# Mutating an antibody Fv against a SirA-like protein

The target is a small SirA-like protein from Gammaproteobacteria, possibly a single domain of a longer chain. The site is mostly helical surface, with adjoining loops and a little of the C-terminal strand.

Target sequence: MIIAKTIDAKGLSCPLPLLKAKQGLHQIDAGECVEVLATDAGSVRDFHAFVALTAHVMVEFLEHQDHYRYVIQKA

Starting Fv: VH: EVQLQQSGAEVVRSGASVKLSCTASGFTGPYDHIHWVKQRPEKGLEWIGWISHDGKHKYVPKFQGKATMTADTSSNTAYLQLSSLTSEDTAVYYCNALFITEDDVRLYWGQGTLVTVSA VL: DIVMTQSQKFMSTSVGDRVSITCKASQNKGITIAWYQQKPGQSPKLMIYSASFEHTGVPDRFTGSGSGTDFTLTISNMQSEDLADYFCQQSYNGILTFGAGTKLELK

Predicted starting complex, target first:
Amino acid sequence: MIIAKTIDAKGLSCPLPLLKAKQGLHQIDAGECVEVLATDAGSVRDFHAFVALTAHVMVEFLEHQDHYRYVIQKA
Amino acid sequence: EVQLQQSGAEVVRSGASVKLSCTASGFTGPYDHIHWVKQRPEKGLEWIGWISHDGKHKYVPKFQGKATMTADTSSNTAYLQLSSLTSEDTAVYYCNALFITEDDVRLYWGQGTLVTVSA
Amino acid sequence: DIVMTQSQKFMSTSVGDRVSITCKASQNKGITIAWYQQKPGQSPKLMIYSASFEHTGVPDRFTGSGSGTDFTLTISNMQSEDLADYFCQQSYNGILTFGAGTKLELK
């Protein structure tokens, strides 16, 4: 697993964390990952929709005390 | 205004090939993946594969050799070519893709393209 | 390969009924489930994604539930416009598979 890009989207309202994730995925090679940090609880729904409705893969989803961490692998 | 526009219906002879298109109109950037889905009358939905905006793809094994997907990044268009057509290929072919707006995350479906294979 | 089984091919129902359509996955792989509605002559319409999230514009009477291998689409207070074919679809590791579908019919 190669995290090619880390996106700090903490403090941003939905769907901005997901939009930044999509932009990041388009800047990396297939098979590489984007790491996204977010605080808006609505991001959970957005990222699950994104991986459910595209071919990208959620490699990791963690809920920390003060933020969410998503690792999305580009397909 | 945001839509997936598919090419028109085709009537083609057995043994020939056909190339279908799906254009992401009104998207404010490239789609991530376009998925192609086949539906024969009364047979339900079959996933064929996906193609990314930059041409990477994956096929269901059943469709390897039957289907060829390509992409034109400049026009936000994906293509599905079906080769060596038989009556089994008579179906409606759909594309779908996800689009993200300021307000929502939405899956769009094209209107479908009917392919009829004549003997 | 993950197979999606919709054991009920047809279901007879009436306006106002509570209808439950089931879908079973052959393996528990942490799959995501979507539910689609399709009316004659129309493209499929996404109703539920990730097992329980309602897609934009879907009426509140549609709910998704289930986990592991067993998933359910429930229509409370069924309306005549809900008569359609319903397909479940799994997504795992970039591979998508549809169930064979369940057709809702009026009694």

On the target, one helical stretch supplies Leu16, Leu18, Leu19, Lys22 and His26, with Pro15 just before it. Another supplies Arg45, Asp46, His48, Ala49, Phe50, Ala52 and Leu53, and leads into a loop holding Thr54, Ala55 and His56. Ala30, Lys74 and Ala75 complete the site.

No experimental measurements were involved: both the structures and the binding effects are computational predictions. Numbering runs sequentially along each chain, so these are not Kabat positions. Antibody residues are labelled heavy-chain or light-chain, and unlabelled residues belong to the target. Each step was made on the running best, initially the starting Fv.

## Step 1: heavy-chain H53D

Heavy-chain His53, in CDR-H2, packed against His26 and hydrogen-bonded to it. Taken on its own, H53D appeared to disfavor predicted binding and was dropped.

The aspartate still bonded to His26 and added a salt bridge to Lys22. However, heavy-chain Pro30 lost its hold on both residues, and heavy-chain Asp32 lost its bond to His26. The new carboxylate may have competed for partners that CDR-H1 already served.

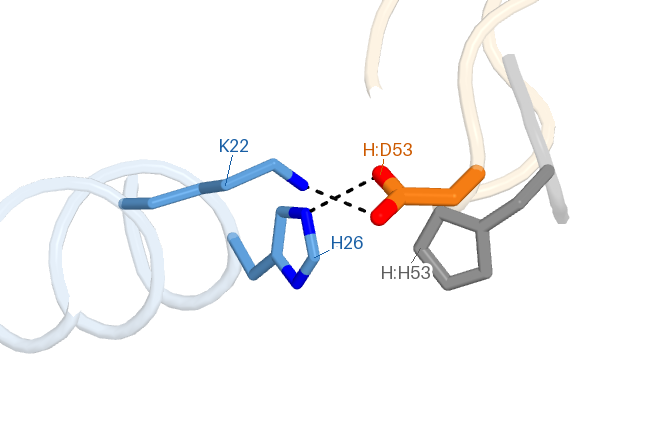
Heavy-chain H53D beside Lys22 and His26, with the old binder laid onto the new pose, the old side chain gray, the new one orange and target residues blue. Here and below, any dashes link polar atoms that lie close in one sampled model; the discussion ignores those that don't recur across predictions.

## Step 2: heavy-chain H33V

Heavy-chain His33, in CDR-H1, hydrogen-bonded to the backbones of Ala55 and Ala75 and packed on Ala55 and His56. For the H33V variant, the predicted strength of binding shrank sharply, and the histidine stayed.

Valine packed only on Thr54, and neighboring heavy-chain Asp32 lost contact with His56. A short hydrocarbon side chain cannot hydrogen-bond to exposed backbone, which probably accounts for much of the loss.

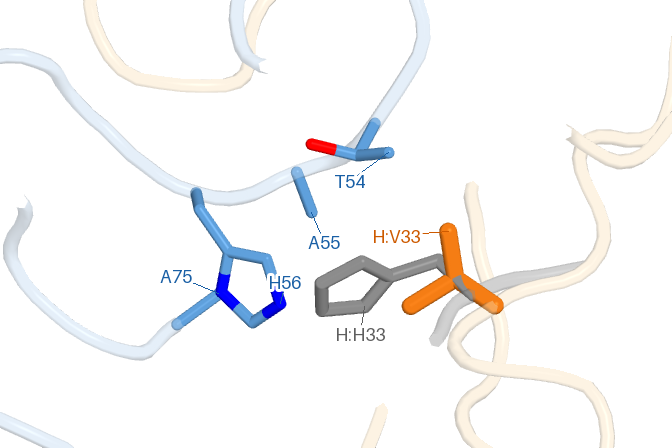
Heavy-chain H33V with Thr54, Ala55, His56 and Ala75.

## Step 3: heavy-chain Y31R

Heavy-chain Tyr31, also in CDR-H1, only grazed Lys22 and His26. For Y31R, the model expected binding to fall steeply, so it was discarded.

The new residue made a backbone hydrogen bond to Lys22, but heavy-chain Pro30 lost its own, along with its packing on His26. Heavy-chain Asp32 also stopped bonding to His26. The tyrosine may help hold the loop in shape despite making so little contact itself.

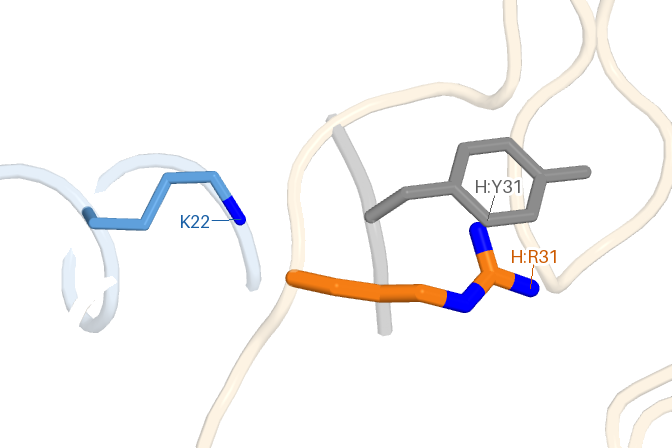
Heavy-chain Y31R next to Lys22.

## Step 4: light-chain F53G

Light-chain Phe53, in CDR-L2, packed on Arg45. F53G seemed to hurt binding in the prediction and was not kept.

Glycine hardly reached Arg45, and contacts shifted elsewhere, with heavy-chain Leu107 coming off Leu53. An aromatic ring is a good partner for arginine's long, flat-ended side chain, so removing it plausibly loosened this edge of the interface.

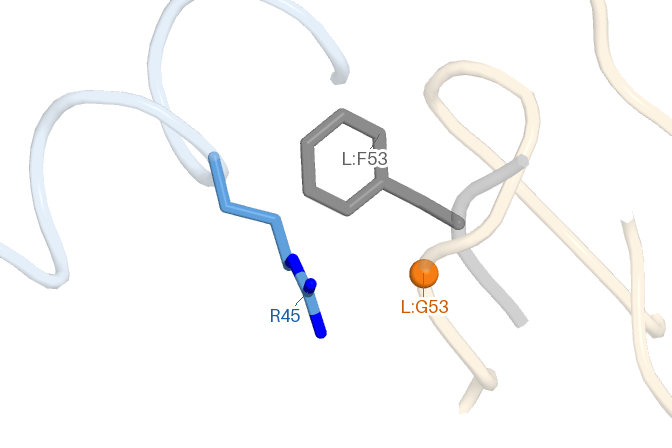
Heavy-chain residues aside, this close-up shows light-chain F53G with Arg45.

## Step 5: light-chain Y49F

Light-chain Tyr49, a framework residue just before CDR-L2, packed on Arg45 and Ala49. The Y49F variant was predicted to associate about as readily as the running best, which therefore stayed unchanged.

Phenylalanine kept that packing and also touched His48, while heavy-chain contacts with Ala30 and the Ala75 backbone dropped out. In this background the ring seemed sufficient and the hydroxyl dispensable.

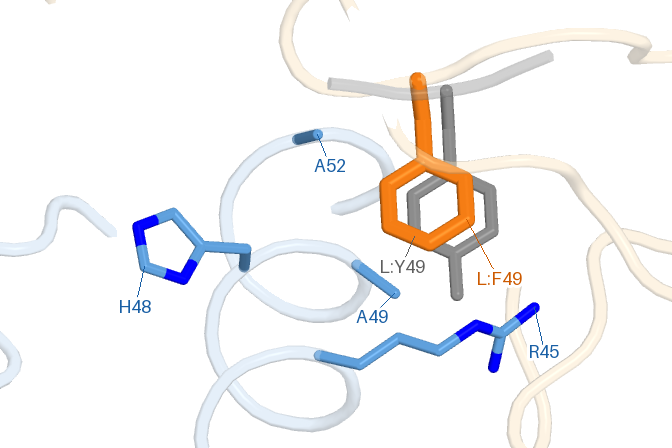
Light-chain Y49F with Arg45, His48, Ala49 and Ala52.

## Step 6: heavy-chain D54E

Heavy-chain Asp54, in CDR-H2, formed a salt bridge with Lys74. Variant D54E behaved as an improved binder in the model and became the running best.

Glutamate kept the salt bridge and added a hydrogen bond to His26, although heavy-chain His53 stopped packing there. The extra methylene probably let the same charge reach both partners. Unlike H53D, this mutation left the CDR-H1 contacts intact.

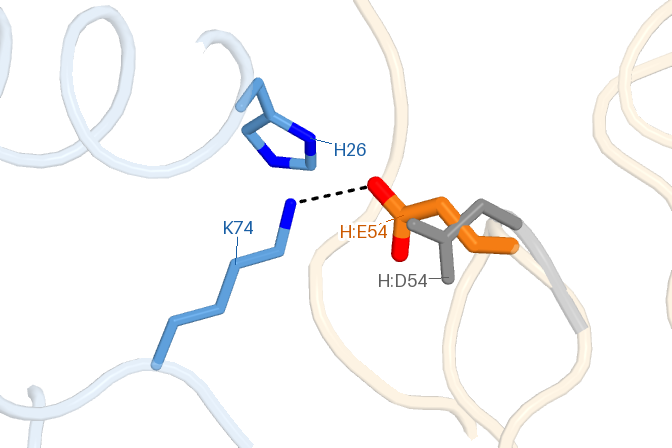
Heavy-chain D54E with His26 and Lys74.

## Step 7: heavy-chain W50K

Heavy-chain Trp50, in CDR-H2, packed on Ala55 and Ala75. Taken on its own, W50K appeared to disfavor predicted binding strongly and was rejected.

The variant could not be placed on the target with confidence, so its contacts are unknown. Small alanines suit a broad, flat indole, and a flexible, charged lysine is presumably a poor substitute, especially near Lys74.

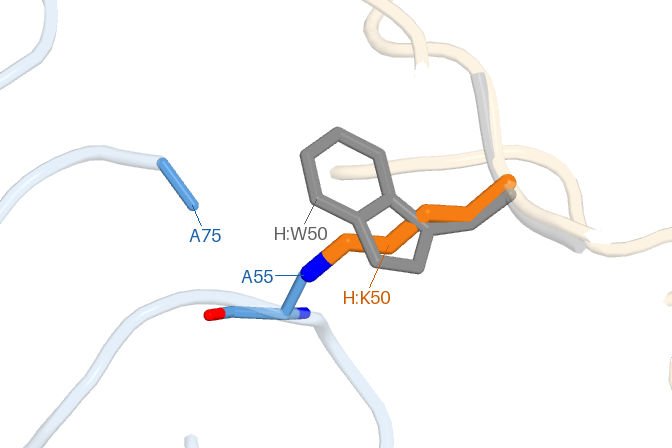
Heavy-chain W50K with Ala55 and Ala75, the variant laid onto the earlier design's pose.

## Step 8: light-chain Y49W

In the running best, light-chain Tyr49 now hydrogen-bonded to Arg45 and packed on Ala49 and Ala52. For the Y49W variant, computed binding strength shrank, and the tyrosine was retained.

Tryptophan packed on Arg45, Ala49 and Leu53 but made no hydrogen bond, and light-chain Glu54 lost its backbone bond to Arg45. Since phenylalanine had been tolerated, the larger ring is a likelier cause than the missing hydroxyl.

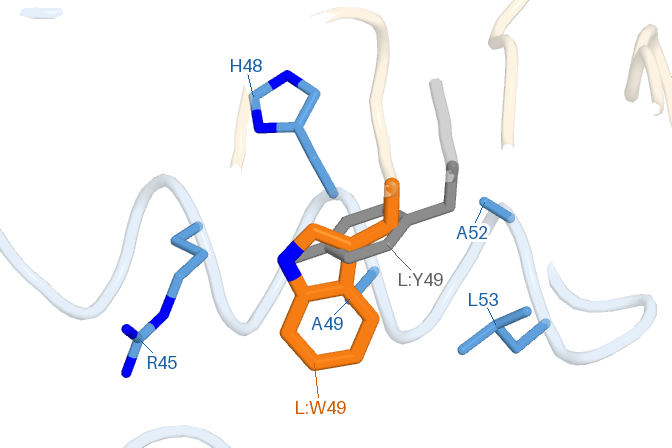
Light-chain Y49W with Arg45, His48, Ala49, Ala52 and Leu53.

## Step 9: heavy-chain I100W

Heavy-chain Ile100, in CDR-H3, sat against Pro15, Leu18, Leu19, Lys22 and Phe50. For I100W, the model expected binding to fall a long way, and the mutation was dropped.

Tryptophan reached the same residues except Pro15, while heavy-chain Asp32 came off Thr54. Those modest changes do not explain so large a drop. This mostly hydrophobic patch may simply fit a compact, branched side chain better than a rigid indole.

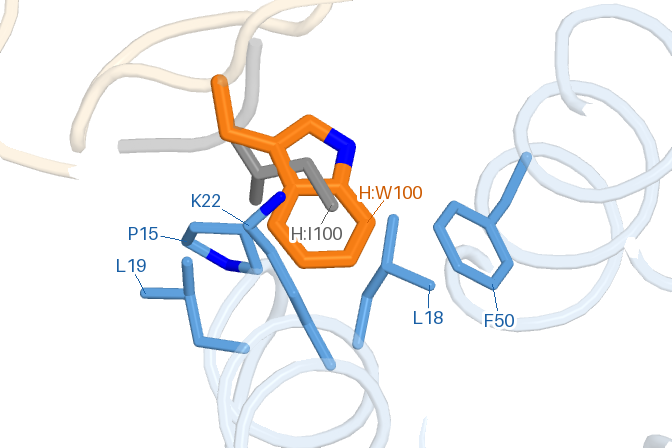
Heavy-chain I100W with Pro15, Leu18, Leu19, Lys22 and Phe50.

## Step 10: heavy-chain D32G

Heavy-chain Asp32, in CDR-H1, formed a salt bridge with Lys22, hydrogen-bonded to His26 and His56, and packed on Lys22, Phe50, Thr54 and His56. D32G seemed to hurt predicted binding badly and was discarded.

No reliable bound arrangement emerged. Glycine removes a carboxylate that linked both sides of the site and also makes the loop more flexible, and either effect could have contributed.

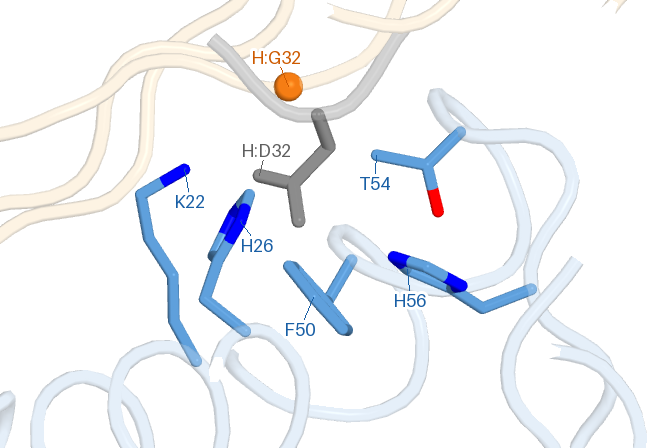
Heavy-chain D32G with Lys22, His26, Phe50, Thr54 and His56, the variant laid onto the earlier design's pose.

## Step 11: heavy-chain Y31D

Heavy-chain Tyr31 still made only glancing contact with Lys22 and His26. The Y31D variant was predicted to associate far less readily than the running best and was not kept.

Aspartate merely brushed Lys22. Heavy-chain Pro30 lost its backbone bond to that lysine, and heavy-chain Asp32 lost both its salt bridge and its bond to His26. Opposite charges at this position had now disturbed the same neighbors, suggesting that the loop depends on the tyrosine for support.

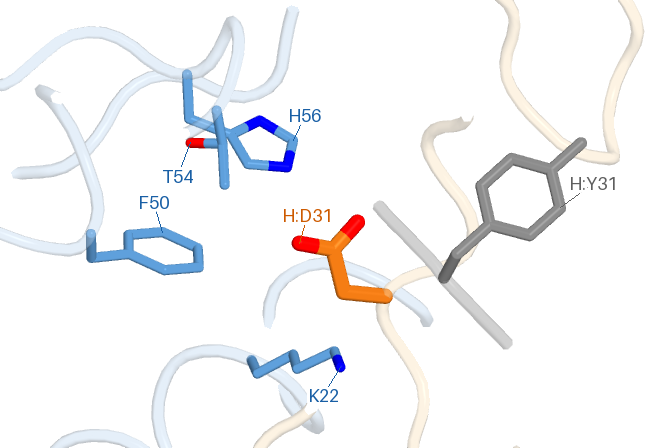
Heavy-chain Y31D with Lys22, Phe50, Thr54 and His56.

## Step 12: heavy-chain H33V with D54E present

Heavy-chain His33 still bonded to the Ala55 and Ala75 backbones and packed on Ala55 and His56. Variant H33V behaved as a severely compromised binder in the model and was again rejected.

Valine once more touched only Thr54. This time heavy-chain Asp32 kept His56 but came off Thr54. The surrounding changes differed between the two backgrounds, which points to the histidine's own lost contacts as the shared cause.

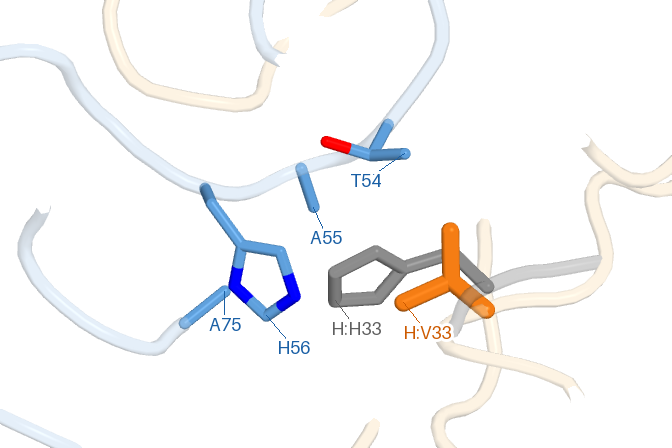
Heavy-chain H33V in the D54E background, with Thr54, Ala55, His56 and Ala75.

## Step 13: heavy-chain T101D

Heavy-chain Thr101, in CDR-H3, only skimmed Pro15. Taken on its own, T101D appeared to favor predicted binding, and it joined D54E in the running best.

Aspartate lay just within reach of Pro15 and Leu19, with no salt bridge. Nearby, heavy-chain Glu102 gained packing on Leu16 and heavy-chain Val105 on Pro15. The loop may have settled more closely onto the target, but those contacts had also appeared in poorer variants, so they do not fully explain the gain.

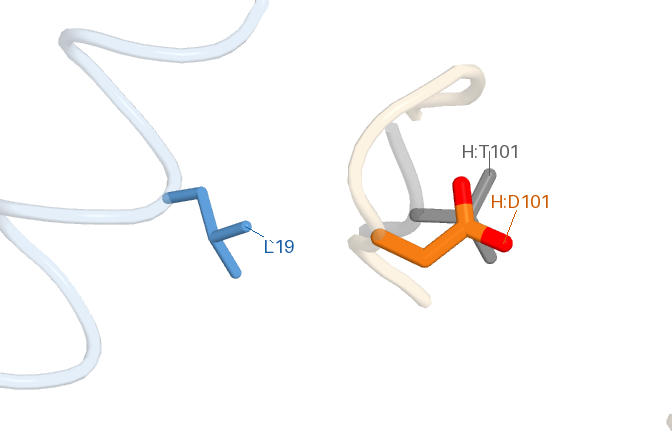
Heavy-chain T101D near Leu19.

## Step 14: heavy-chain P30L

Heavy-chain Pro30, in CDR-H1, packed on His26 and made a backbone hydrogen bond to Lys22. For the P30L variant, predicted binding strength shrank greatly, so the proline stayed.

Leucine preserved the backbone bond but not the His26 packing. Heavy-chain Asp32 also came off Thr54, and heavy-chain Glu102 off Leu16. Proline's ring probably both fits against the histidine and restrains the loop in a way leucine cannot.

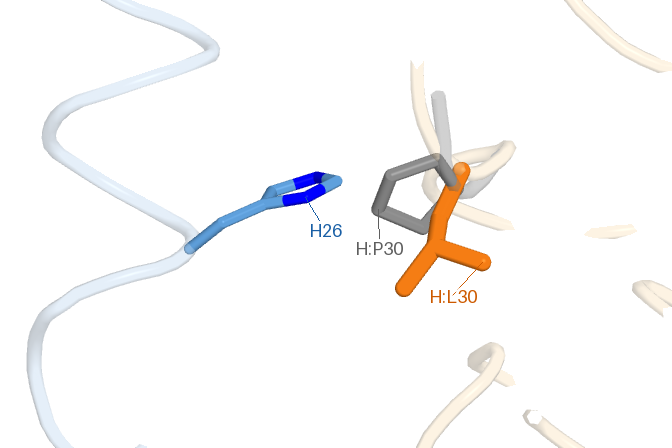
Heavy-chain P30L beside His26.

## Step 15: heavy-chain H53D with D54E and T101D present

By now heavy-chain His53 had only slight contact with His26. For H53D, the model expected binding to fall steeply, and it was dropped again.

As before, aspartate formed a salt bridge with Lys22 and a hydrogen bond to His26, while heavy-chain Pro30 lost its contacts with both. Heavy-chain Asp32 also came off Phe50. Competition with CDR-H1 remains a plausible reason, and the adjacent heavy-chain Glu54 may have added charge repulsion. An attractive new salt bridge has to be weighed against what it displaces.

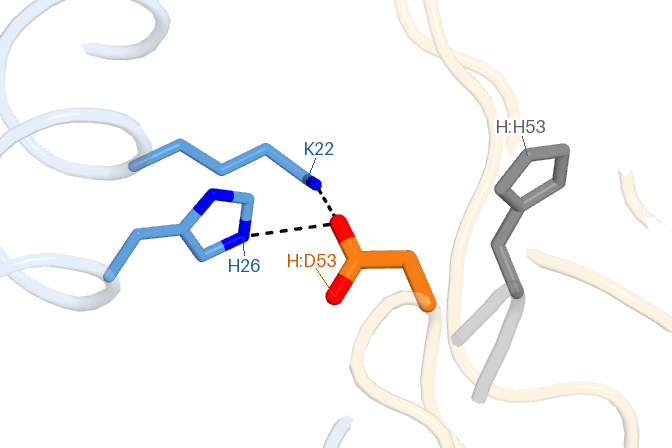
Heavy-chain H53D with Lys22 and His26, the old binder laid onto the new pose.

## Step 16: heavy-chain V105M

Heavy-chain Val105, in CDR-H3, packed on Pro15 and Leu18. V105M seemed to matter little for predicted binding and was not carried forward.

Methionine packed on Ala49 instead. Light-chain Tyr49 picked up Leu53 as heavy-chain Leu107 lost it, and other CDR-H3 contacts with Leu16 and Lys22 slipped. Gains and losses apparently balanced, suggesting some freedom in where this side chain rests.

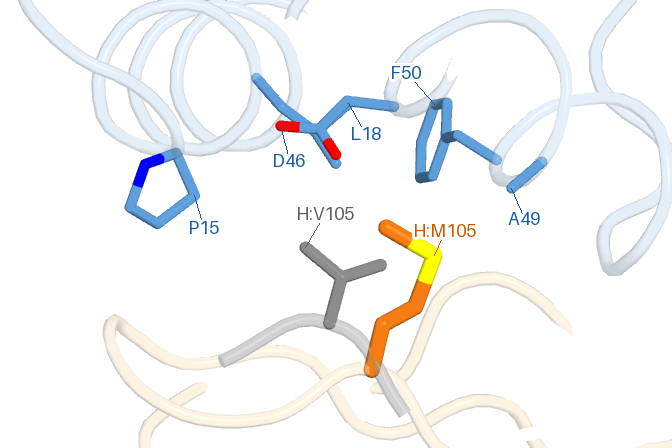
Heavy-chain V105M with Pro15, Leu18, Asp46, Ala49 and Phe50.

## Step 17: heavy-chain I100L

Heavy-chain Ile100 packed on Leu18, Leu19, Lys22 and Phe50. The I100L variant was predicted to associate less readily than the running best and was rejected.

Leucine lost Phe50, while heavy-chain Glu102 and heavy-chain Val105 came off Leu16, Pro15 and Leu18. Leucine is the same size as isoleucine but branches farther from the backbone. Together with I100W, this suggests that the patch selects for shape as well as hydrophobicity.

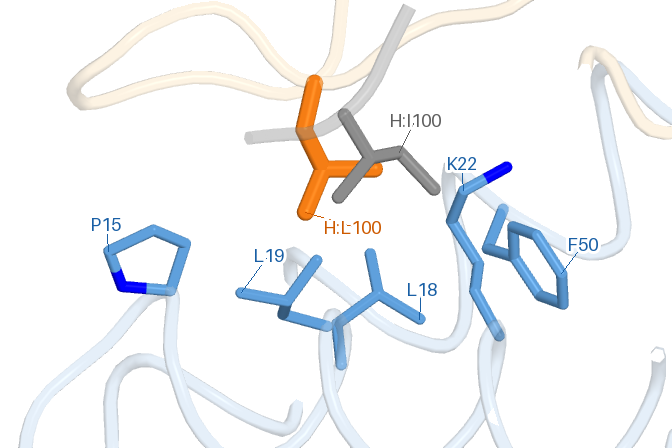
Heavy-chain I100L with Pro15, Leu18, Leu19, Lys22 and Phe50.

## The resulting design

The best design overall carried heavy-chain D54E+T101D. It was predicted to bind far better than the starting Fv, and its interface was modelled with confidence.

Final Fv: VH: EVQLQQSGAEVVRSGASVKLSCTASGFTGPYDHIHWVKQRPEKGLEWIGWISHEGKHKYVPKFQGKATMTADTSSNTAYLQLSSLTSEDTAVYYCNALFIDEDDVRLYWGQGTLVTVSA VL: DIVMTQSQKFMSTSVGDRVSITCKASQNKGITIAWYQQKPGQSPKLMIYSASFEHTGVPDRFTGSGSGTDFTLTISNMQSEDLADYFCQQSYNGILTFGAGTKLELK

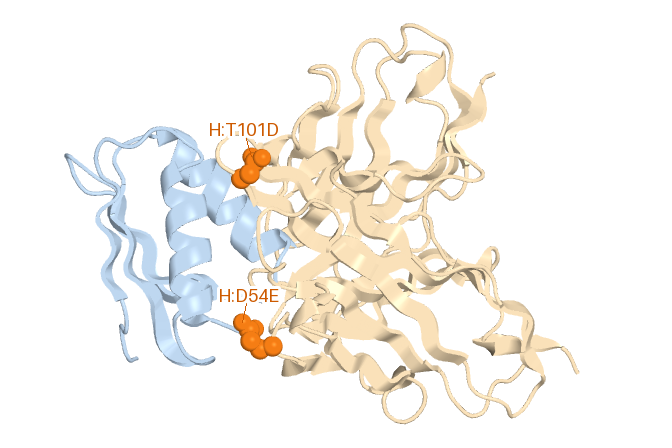
The whole final complex, with the target pale blue, the binder pale orange and the side chains of heavy-chain D54E+T101D as orange spheres.

## What this target wants from a binder

The predictions favor an intact heavy-chain CDR-H1: proline at 30 against His26, tyrosine at 31 as apparent loop support, aspartate at 32 engaging Lys22, His26 and His56, and histidine at 33 bonding to the Ala55 and Ala75 backbones. In heavy-chain CDR-H2, they favor tryptophan at 50 over those alanines and glutamate at 54 reaching both His26 and Lys74.

For the hydrophobic patch around Leu18, Leu19 and Phe50, they favor isoleucine at heavy-chain 100, with aspartate beside it at 101 for less certain reasons. Heavy-chain 105 accepted valine or methionine. Heavy-chain Leu98, heavy-chain Leu107 and light-chain Leu46 covered Leu53 but were never varied. Near Arg45 and Ala49, the predictions favor phenylalanine at light-chain 53 and tyrosine or phenylalanine at light-chain 49.

They disfavor aspartate at heavy-chain 53, a charge at heavy-chain 31, lysine at heavy-chain 50, tryptophan at light-chain 49, and either tryptophan or leucine at heavy-chain 100. Both predicted gains came from small acidic substitutions at the margins that preserved the CDR-H1 contacts.